# Nanobody substitutions against a BrnT family toxin

The target is a BrnT family toxin from Spirochaetia.

Target sequence: MIKFEWDNNKNLINIKKHKISFEDAIYVFSDKNALIMKDEEHSDYEDRFITMGNIKRKFIIVVVHTDRTKNSNEEVIRIISARYATKNEINQYYNRGNHE

Starting nanobody sequence: QVQLQESGGGLVQAGGSLRLSCTTSGFTSSINALSWFRQAPGEEREFVGAIFVSGSTGYYADSVKGRFTISRDNAKNTFYLQMNSLKTEDTAVYYCAASTRRMITLTSPDYYDYWGQGTQVTVSS

Folding the sequences together gives this model.
């Protein structure tokens, strides 16, 4: 079972700054084609990741999150920030460049 | 240079358990993700689960969540799949795979460039 969590104040700041709520951002994890990168600079004490994917079949977003196993069968994803992808990031999402 | 070797497959009754091992060799510190896939006869390879080498969180297909667990022993360069509450539908050849790519889709075989030979798991009713 996957649970999502976040700091409510960070969600409000994210809406104001980036025009994306964390409630909408979690749908990136439903994108089977999402690209995931581990954030090595911030992962010494936690599993921090950057996930780029599609929401609402229309927008490419970038979500910074941590992942942890809470119980033997329970996974928790903490949303840290979310923003729309840049033009270059959108191209990377669609081009799958290292594949060929 | 790079090799992955699976072991631990076999015949087991439904409801039973098996632990698969994947030993890695010839890799430098450039492995990003390790995964298990499985393939039944006549079917495409199916994602089972994965872990990032630097992380501790496992990611699992819905069909195995709560029953299968991935773990690692870095000292032994060994990657495990603990399979509990096995069902006949789990019968397949199980492959370990590795990706050195920095950004990947965890569930896609196309993102894993290194594969083991596979080990047979057969679950009888």
């Amino acid at each position: 079972m996957i649970k999502f969590e976040w700091d409510n104040n960070k969600n409000l700041i994210n809406i104001k700054k980036h025009k994306i709520s964390f409630e909408d951002a979690i749908y990136v994890f439903s994108d089977k084609n999402a690209l995931i990168m581990k954030d090595e600079e911030h992962s010494d004490y936690e599993d921090r990741f950057i996930t780029m994917g599609n929401i609402k079949r229309k927008f490419i977003i970038v979500v910074v999150h941590t992942d942890r196993t809470k119980n033997s069968n329970e996974e928790v994803i903490r949303i840290i920030s979310a923003r729309y992808a840049t033009k270059n990031e959108i191209n990377q999402y669609y081009n799958r460049g290292n594949h060929e | 240079q790079v090799q992955l070797q699976e072991s631990g497959g076999g015949l087991v009754q439904a409801g039973g358990s098996l632990r698969l091992s994947c030993t890695t060799s010839g890799f430098t510190s450039s492995i990003n993700a390790l995964s298990w896939f499985r393939q039944a006869p006549g079917e495409e390879r199916e994602f089972v689960g994965a872990i990032f080498v630097s992380g501790s969180t496992g990611y699992y297909a819905d069909s195995v969540k709560g029953r299968f667990t991935i773990s690692r022993d870095n000292a032994k360069n060994t990657f495990y799949l603990q399979m509990n509450s096995l069902k006949t539908e789990d019968t397949a050849v199980y492959y370990c795979a590795a990706s050195t790519r920095r950004m990947i889709t965890l569930t896609s075989p196309d993102y894993y460039d290194y594969w083991g030979q596979g080990t047979q798991v057969t679950v009888s009713s």

Every structure and every effect on binding described here comes from computation, not from experiment.

## Y59->D

In predicted binding, Y59->D is a step backward from the parent sequence, here the starting nanobody. In CDR2, Y59 rests against target D67 and hydrogen-bonds to it, whereas the variant cannot be placed reliably. A short carboxylate facing another acid is plausibly unfavorable.

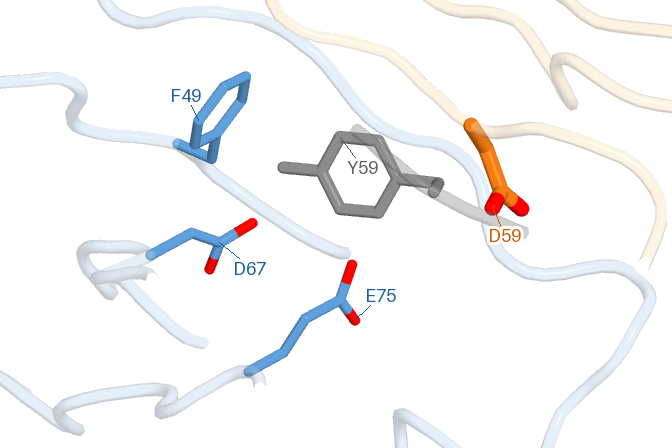
Y59->D with target F49, D67 and E75, showing the old side chain in gray, the new one in orange and target residues in blue. Throughout, dashed lines are the polar contacts of just the one model drawn; the description keeps to bonds found in a majority of the models.

## I104->L

I104->L appears beneficial to modelled binding. Both residues make the same backbone-to-backbone hydrogen bond from CDR3 to I36 on a target strand, so the contacts do not explain the gain. Moving the side-chain branch away from the backbone may ease this pairing. L104 is carried forward.

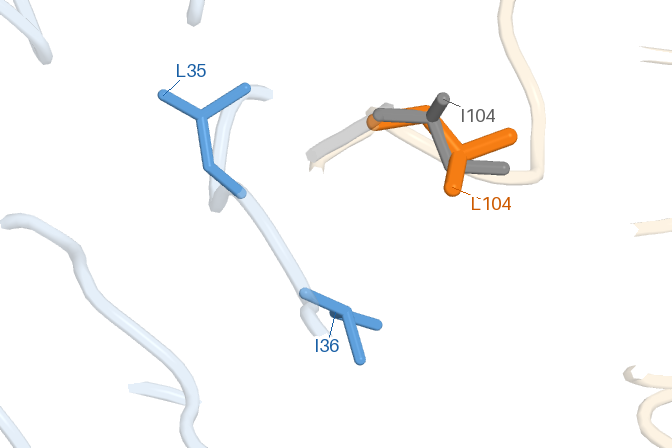
I104->L beside target L35 and I36.

## S108->R

If S108->R is applied, binding is expected to go down. S108 in CDR3 has no persistent target contact, while arginine brings a positive charge close to target R96. Repulsion between like charges is a likely cause, and serine stays.

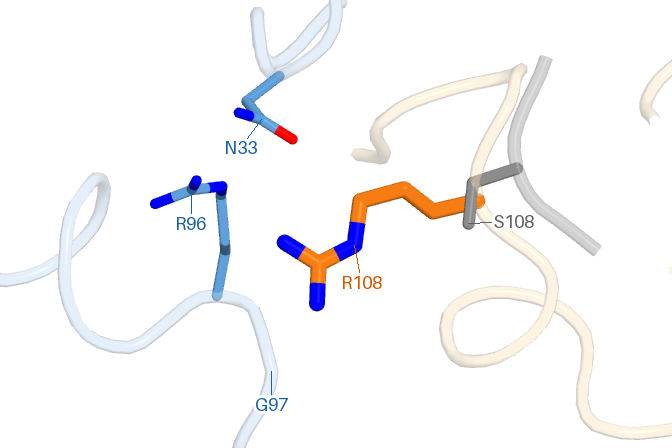
S108->R with target N33, R96 and G97.

## R102->E

Checked computationally, R102->E looks like a downgrade. R102 in CDR3 only grazes target I36, M37 and K38, and glutamate remains in marginal contact with I36 and M37. These faint contacts offer no clear reason for the loss. The parent sequence is kept.

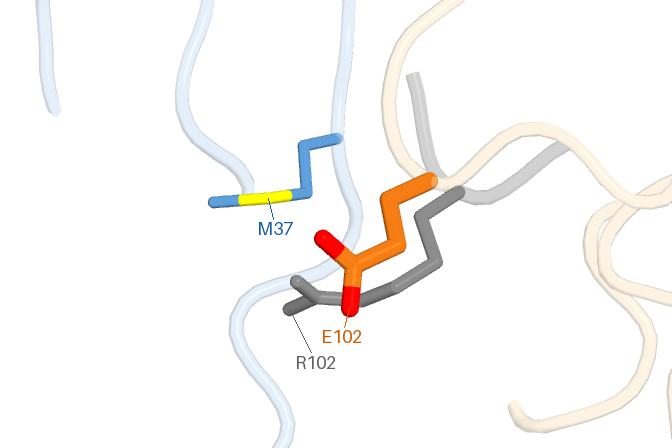
R102->E next to target M37.

## G58->H + T105->D

For predicted binding, G58->H + T105->D is a large step backward. G58 in CDR2 just brushes target T69, while T105 in CDR3 lies against target N33 and hydrogen-bonds to the backbone of N33 and A34. The variant has no dependable binding orientation and is dropped. Added bulk at 58 or loss of the threonine hydroxyl could contribute, but their effects are not separated.

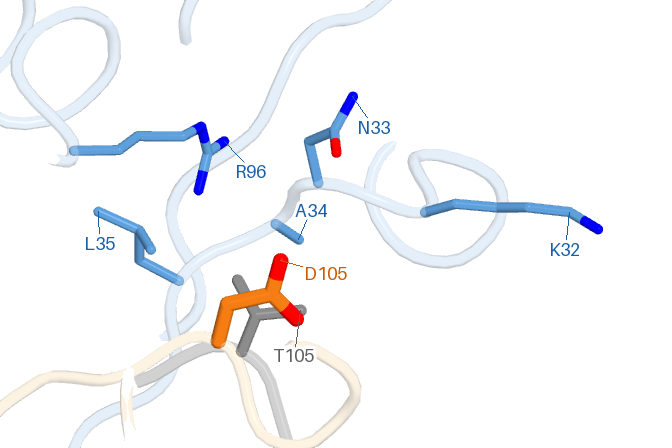
T105->D among target K32, N33, A34, L35 and R96.

## Y59->N + T105->W

Y59->N + T105->W appears highly detrimental to computed binding. It replaces side chains that hydrogen-bond to target D67 and to the target backbone at N33 and A34, and no convincing complex results. Tryptophan may be too bulky for that loop, although the asparagine could also be responsible. Neither is retained.

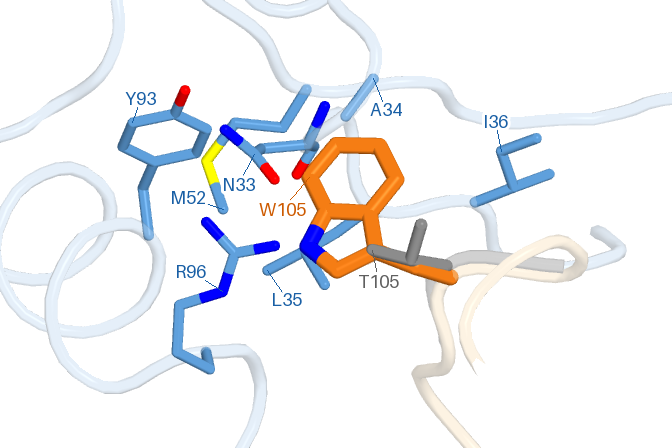
T105->W, with the variant overlaid on the parent pose, near target N33, A34, L35 and R96.

## M103->Q

With M103->Q, binding is predicted to fall. M103 in CDR3 nestles against target L35 and M37. Glutamine keeps the M37 contact and adds a hydrogen bond to Q92 on a target helix, but loses L35. The polar bond apparently does not repay the lost hydrophobic packing, and methionine stays.

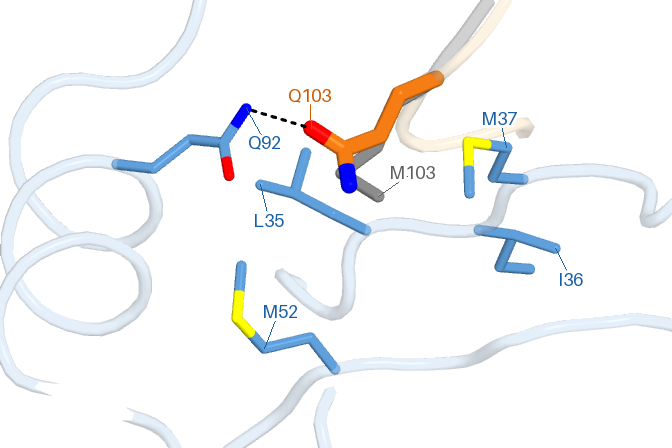
M103->Q with target L35, I36, M37, M52 and Q92.

## R101->T

In the calculation, R101->T looks like an even trade. R101 in CDR3 skims target N98, whereas threonine contacts target H99. Binder Y59 also gains packing with target F49, and binder M103 with target I50 and M52. These additions bring no net advantage, and the parent sequence stands.

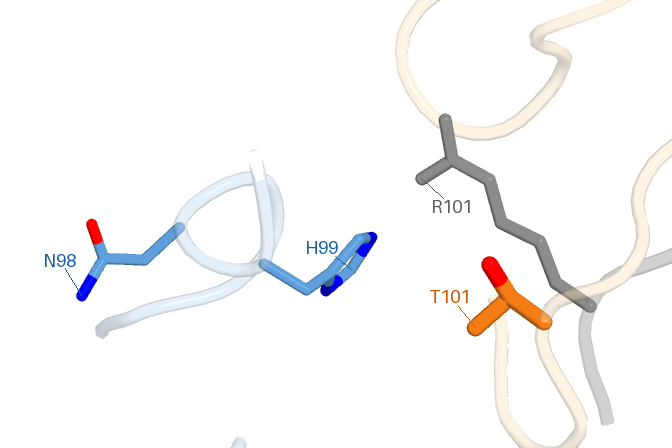
R101->T near target N98 and H99.

## Y59->H

In terms of predicted binding, Y59->H is an improvement over the parent sequence. Histidine gives up the tyrosine's hydrogen bond to target D67 and sits against target F49. Binder T57 now also meets F49, and binder framework residue K65 forms a salt bridge with target E75. A smaller ring may let CDR2 settle more favorably while offering aromatic packing that aspartate and asparagine cannot. H59 is carried forward with L104.

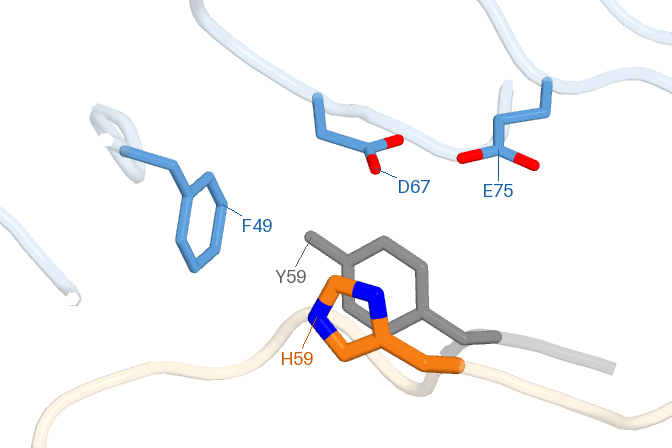
Y59->H with target F49, D67 and E75.

## G55->K

G55->K appears severely detrimental to modelled binding. G55 in CDR2 lies at the edge of contact with target K38 and D47, and the lysine variant finds no well-defined placement. The loop may need glycine's small size or backbone freedom, even with acidic target residues nearby. Glycine is kept.

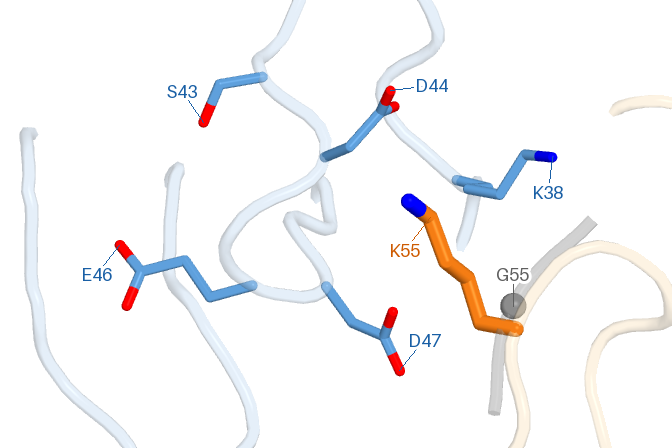
G55->K among target K38, S43, D44, E46 and D47.

## S54->L + T105->S

If S54->L + T105->S is applied, binding is expected to drop sharply. In the parent sequence, S54 in CDR2 hydrogen-bonds to target E40, and T105 holds the target backbone at N33 and A34. The variant docks differently, with L54 against target L35 and M52 and S105 hydrogen-bonded to E40. Leucine may favor a hydrophobic patch over the original polar site, but neither substitution is tested alone. Both are discarded.

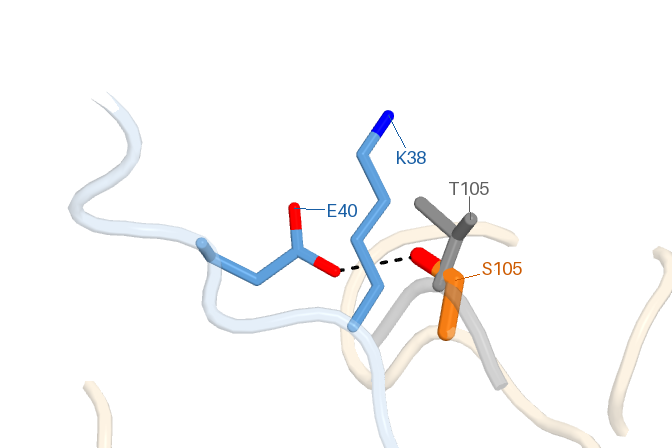
T105->S with target K38 and E40, the old binder overlaid on the new pose.

## S54->D

Evaluated computationally, S54->D looks like a major downgrade. The serine hydroxyl hydrogen-bonds to target E40, while the aspartate variant yields no trustworthy complex. A carboxylate cannot donate that bond and probably repels the glutamate. S54 remains.

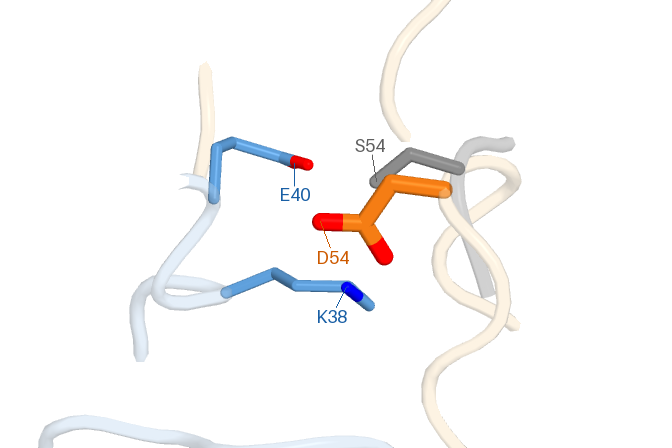
S54->D, with the variant overlaid on the parent pose, beside target K38 and E40.

## T107->S + S108->R

In predicted binding, T107->S + S108->R falls far behind the parent sequence. Within CDR3, T107 only brushes target K32 and S108 has no lasting partner, yet the variant cannot be positioned reliably. Repulsion from target R96 would fit the earlier result for S108->R alone, although the larger loss here is unexplained. Neither substitution is adopted.

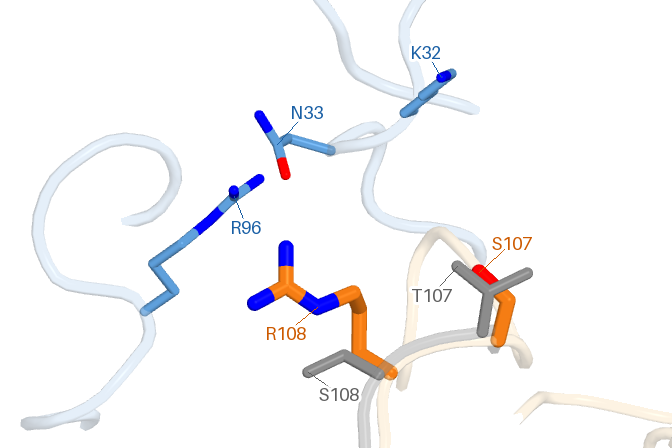
T107->S + S108->R, overlaid on the parent pose, with target K32, N33 and R96.

## R102->E with H59 present

R102->E now appears inconsequential for computed binding. Arginine and glutamate both lean on target M37, presumably through their aliphatic portions, and binder M103 gains contact with target I36. The same substitution is unfavorable with Y59 present, so its effect seems to depend on context. R102 is retained.

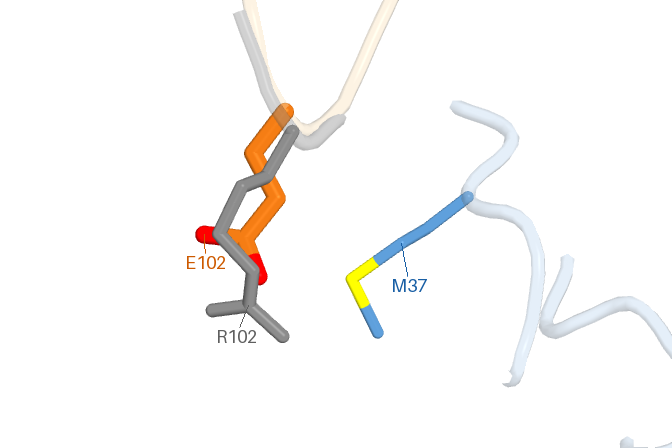
R102->E alongside target M37.

## F52->N

With F52->N, binding is predicted to decline steeply. F52 in CDR2 fits against target I36, K38 and F49, and the variant has no credible docking arrangement. A small polar amide probably cannot cover this largely nonpolar surface as the phenyl ring does. F52 stays.

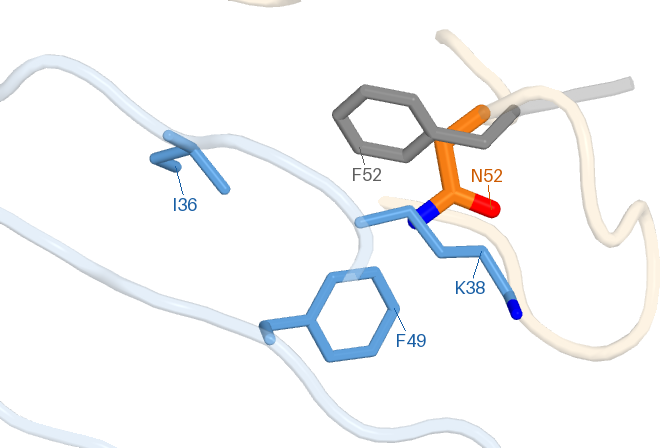
F52->N, with the variant overlaid on the parent pose, near target I36, K38 and F49.

## S56->H + T100->S

Checked in the model, S56->H + T100->S looks like an upgrade. Position 56 in CDR2 keeps its backbone hydrogen bond to target D47, and position 100 in CDR3 has no stable target contact before or after. Binder M103 gains packing with target I36, but it also does so in the neutral R102->E variant. The cause of the gain is therefore unclear, and neither substitution can be credited alone. Both are carried forward.

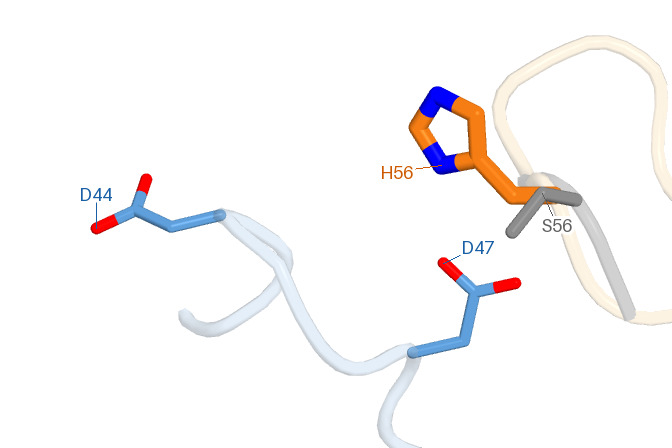
S56->H near target D44 and D47.

## T105->D + T107->Q

For predicted binding, T105->D + T107->Q is neither a gain nor a loss. T105 contacts target N33 and hydrogen-bonds to R96 and the backbone of N33 and A34, whereas aspartate only skims target K32 through L35. Q107 loses the threonine's faint contact with K32. The contacts do not explain this tolerance, which cautions against blaming D105 alone for the G58->H + T105->D result. The parent sequence is unchanged.

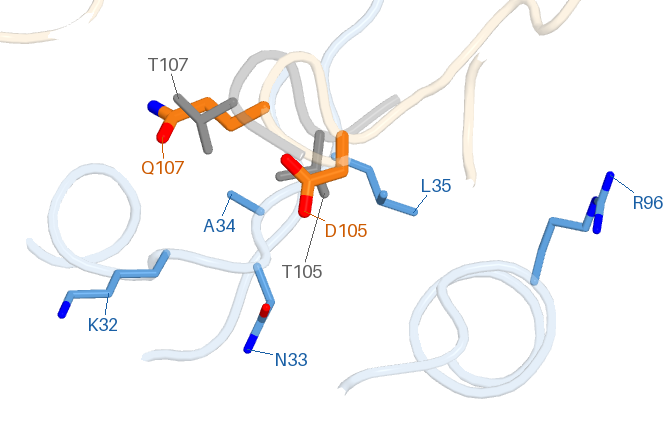
T105->D + T107->Q with target K32, N33, A34, L35 and R96.

## L104->I

The reversion L104->I appears detrimental to modelled binding. The backbone hydrogen bond with target I36 persists, but binder T57 loses its packing against target D67 and its hydrogen bond to that residue's backbone. Binder framework residue G66 also loses its backbone pairing with target S72. Side-chain shape at 104 may thus influence how the whole nanobody sits. Leucine is kept.

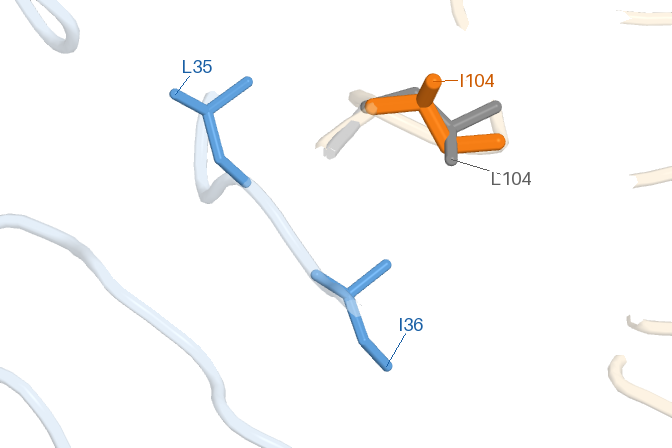
L104->I beside target L35 and I36.

## Final design and interface preferences

The best design carries S56->H + Y59->H + T100->S + I104->L. It is predicted to bind far better than the starting nanobody, with moderate confidence in the modelled interface.

Final sequence: QVQLQESGGGLVQAGGSLRLSCTTSGFTSSINALSWFRQAPGEEREFVGAIFVSGHTGHYADSVKGRFTISRDNAKNTFYLQMNSLKTEDTAVYYCAASSRRMLTLTSPDYYDYWGQGTQVTVSS

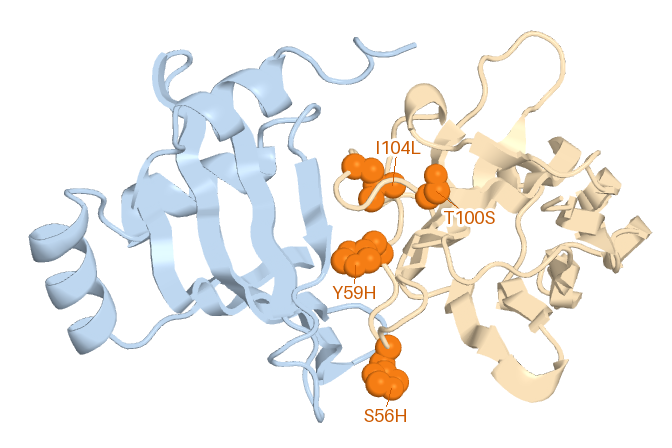
The final complex, with the target in pale blue, the binder in pale orange and side chains that differ from the start as orange spheres.

The predictions favor a binder that covers the target's hydrophobic strand residues and pairs with their exposed backbone. In CDR3, this means leucine rather than isoleucine at 104, backbone-bonded to target I36, and a nonpolar M103 against target L35, I36, M37 and M52. Binder L106 and Y111 extend this packing but are untested. In CDR2, the preference is for aromatic F52 over target I36, K38 and F49, and the compact ring of H59 against F49.

Around this core, the models favor glycine at binder position 55 and a small hydrogen-bond donor at 54, facing target E40. Binder H56 and T57 engage target D47, and framework K65 and G66 reach target E75 and S72, respectively. H56 and S100 are supported only as a pair. Binder T105 suits the target loop at N33 and A34, although aspartate is tolerated alongside Q107.

The predictions disfavor acidic binder residues at 54 and 59, near target E40 and D67, and arginine at 108, near target R96. They also argue against lysine at 55 and against polar amides in place of the nonpolar side chains at 52 and 103.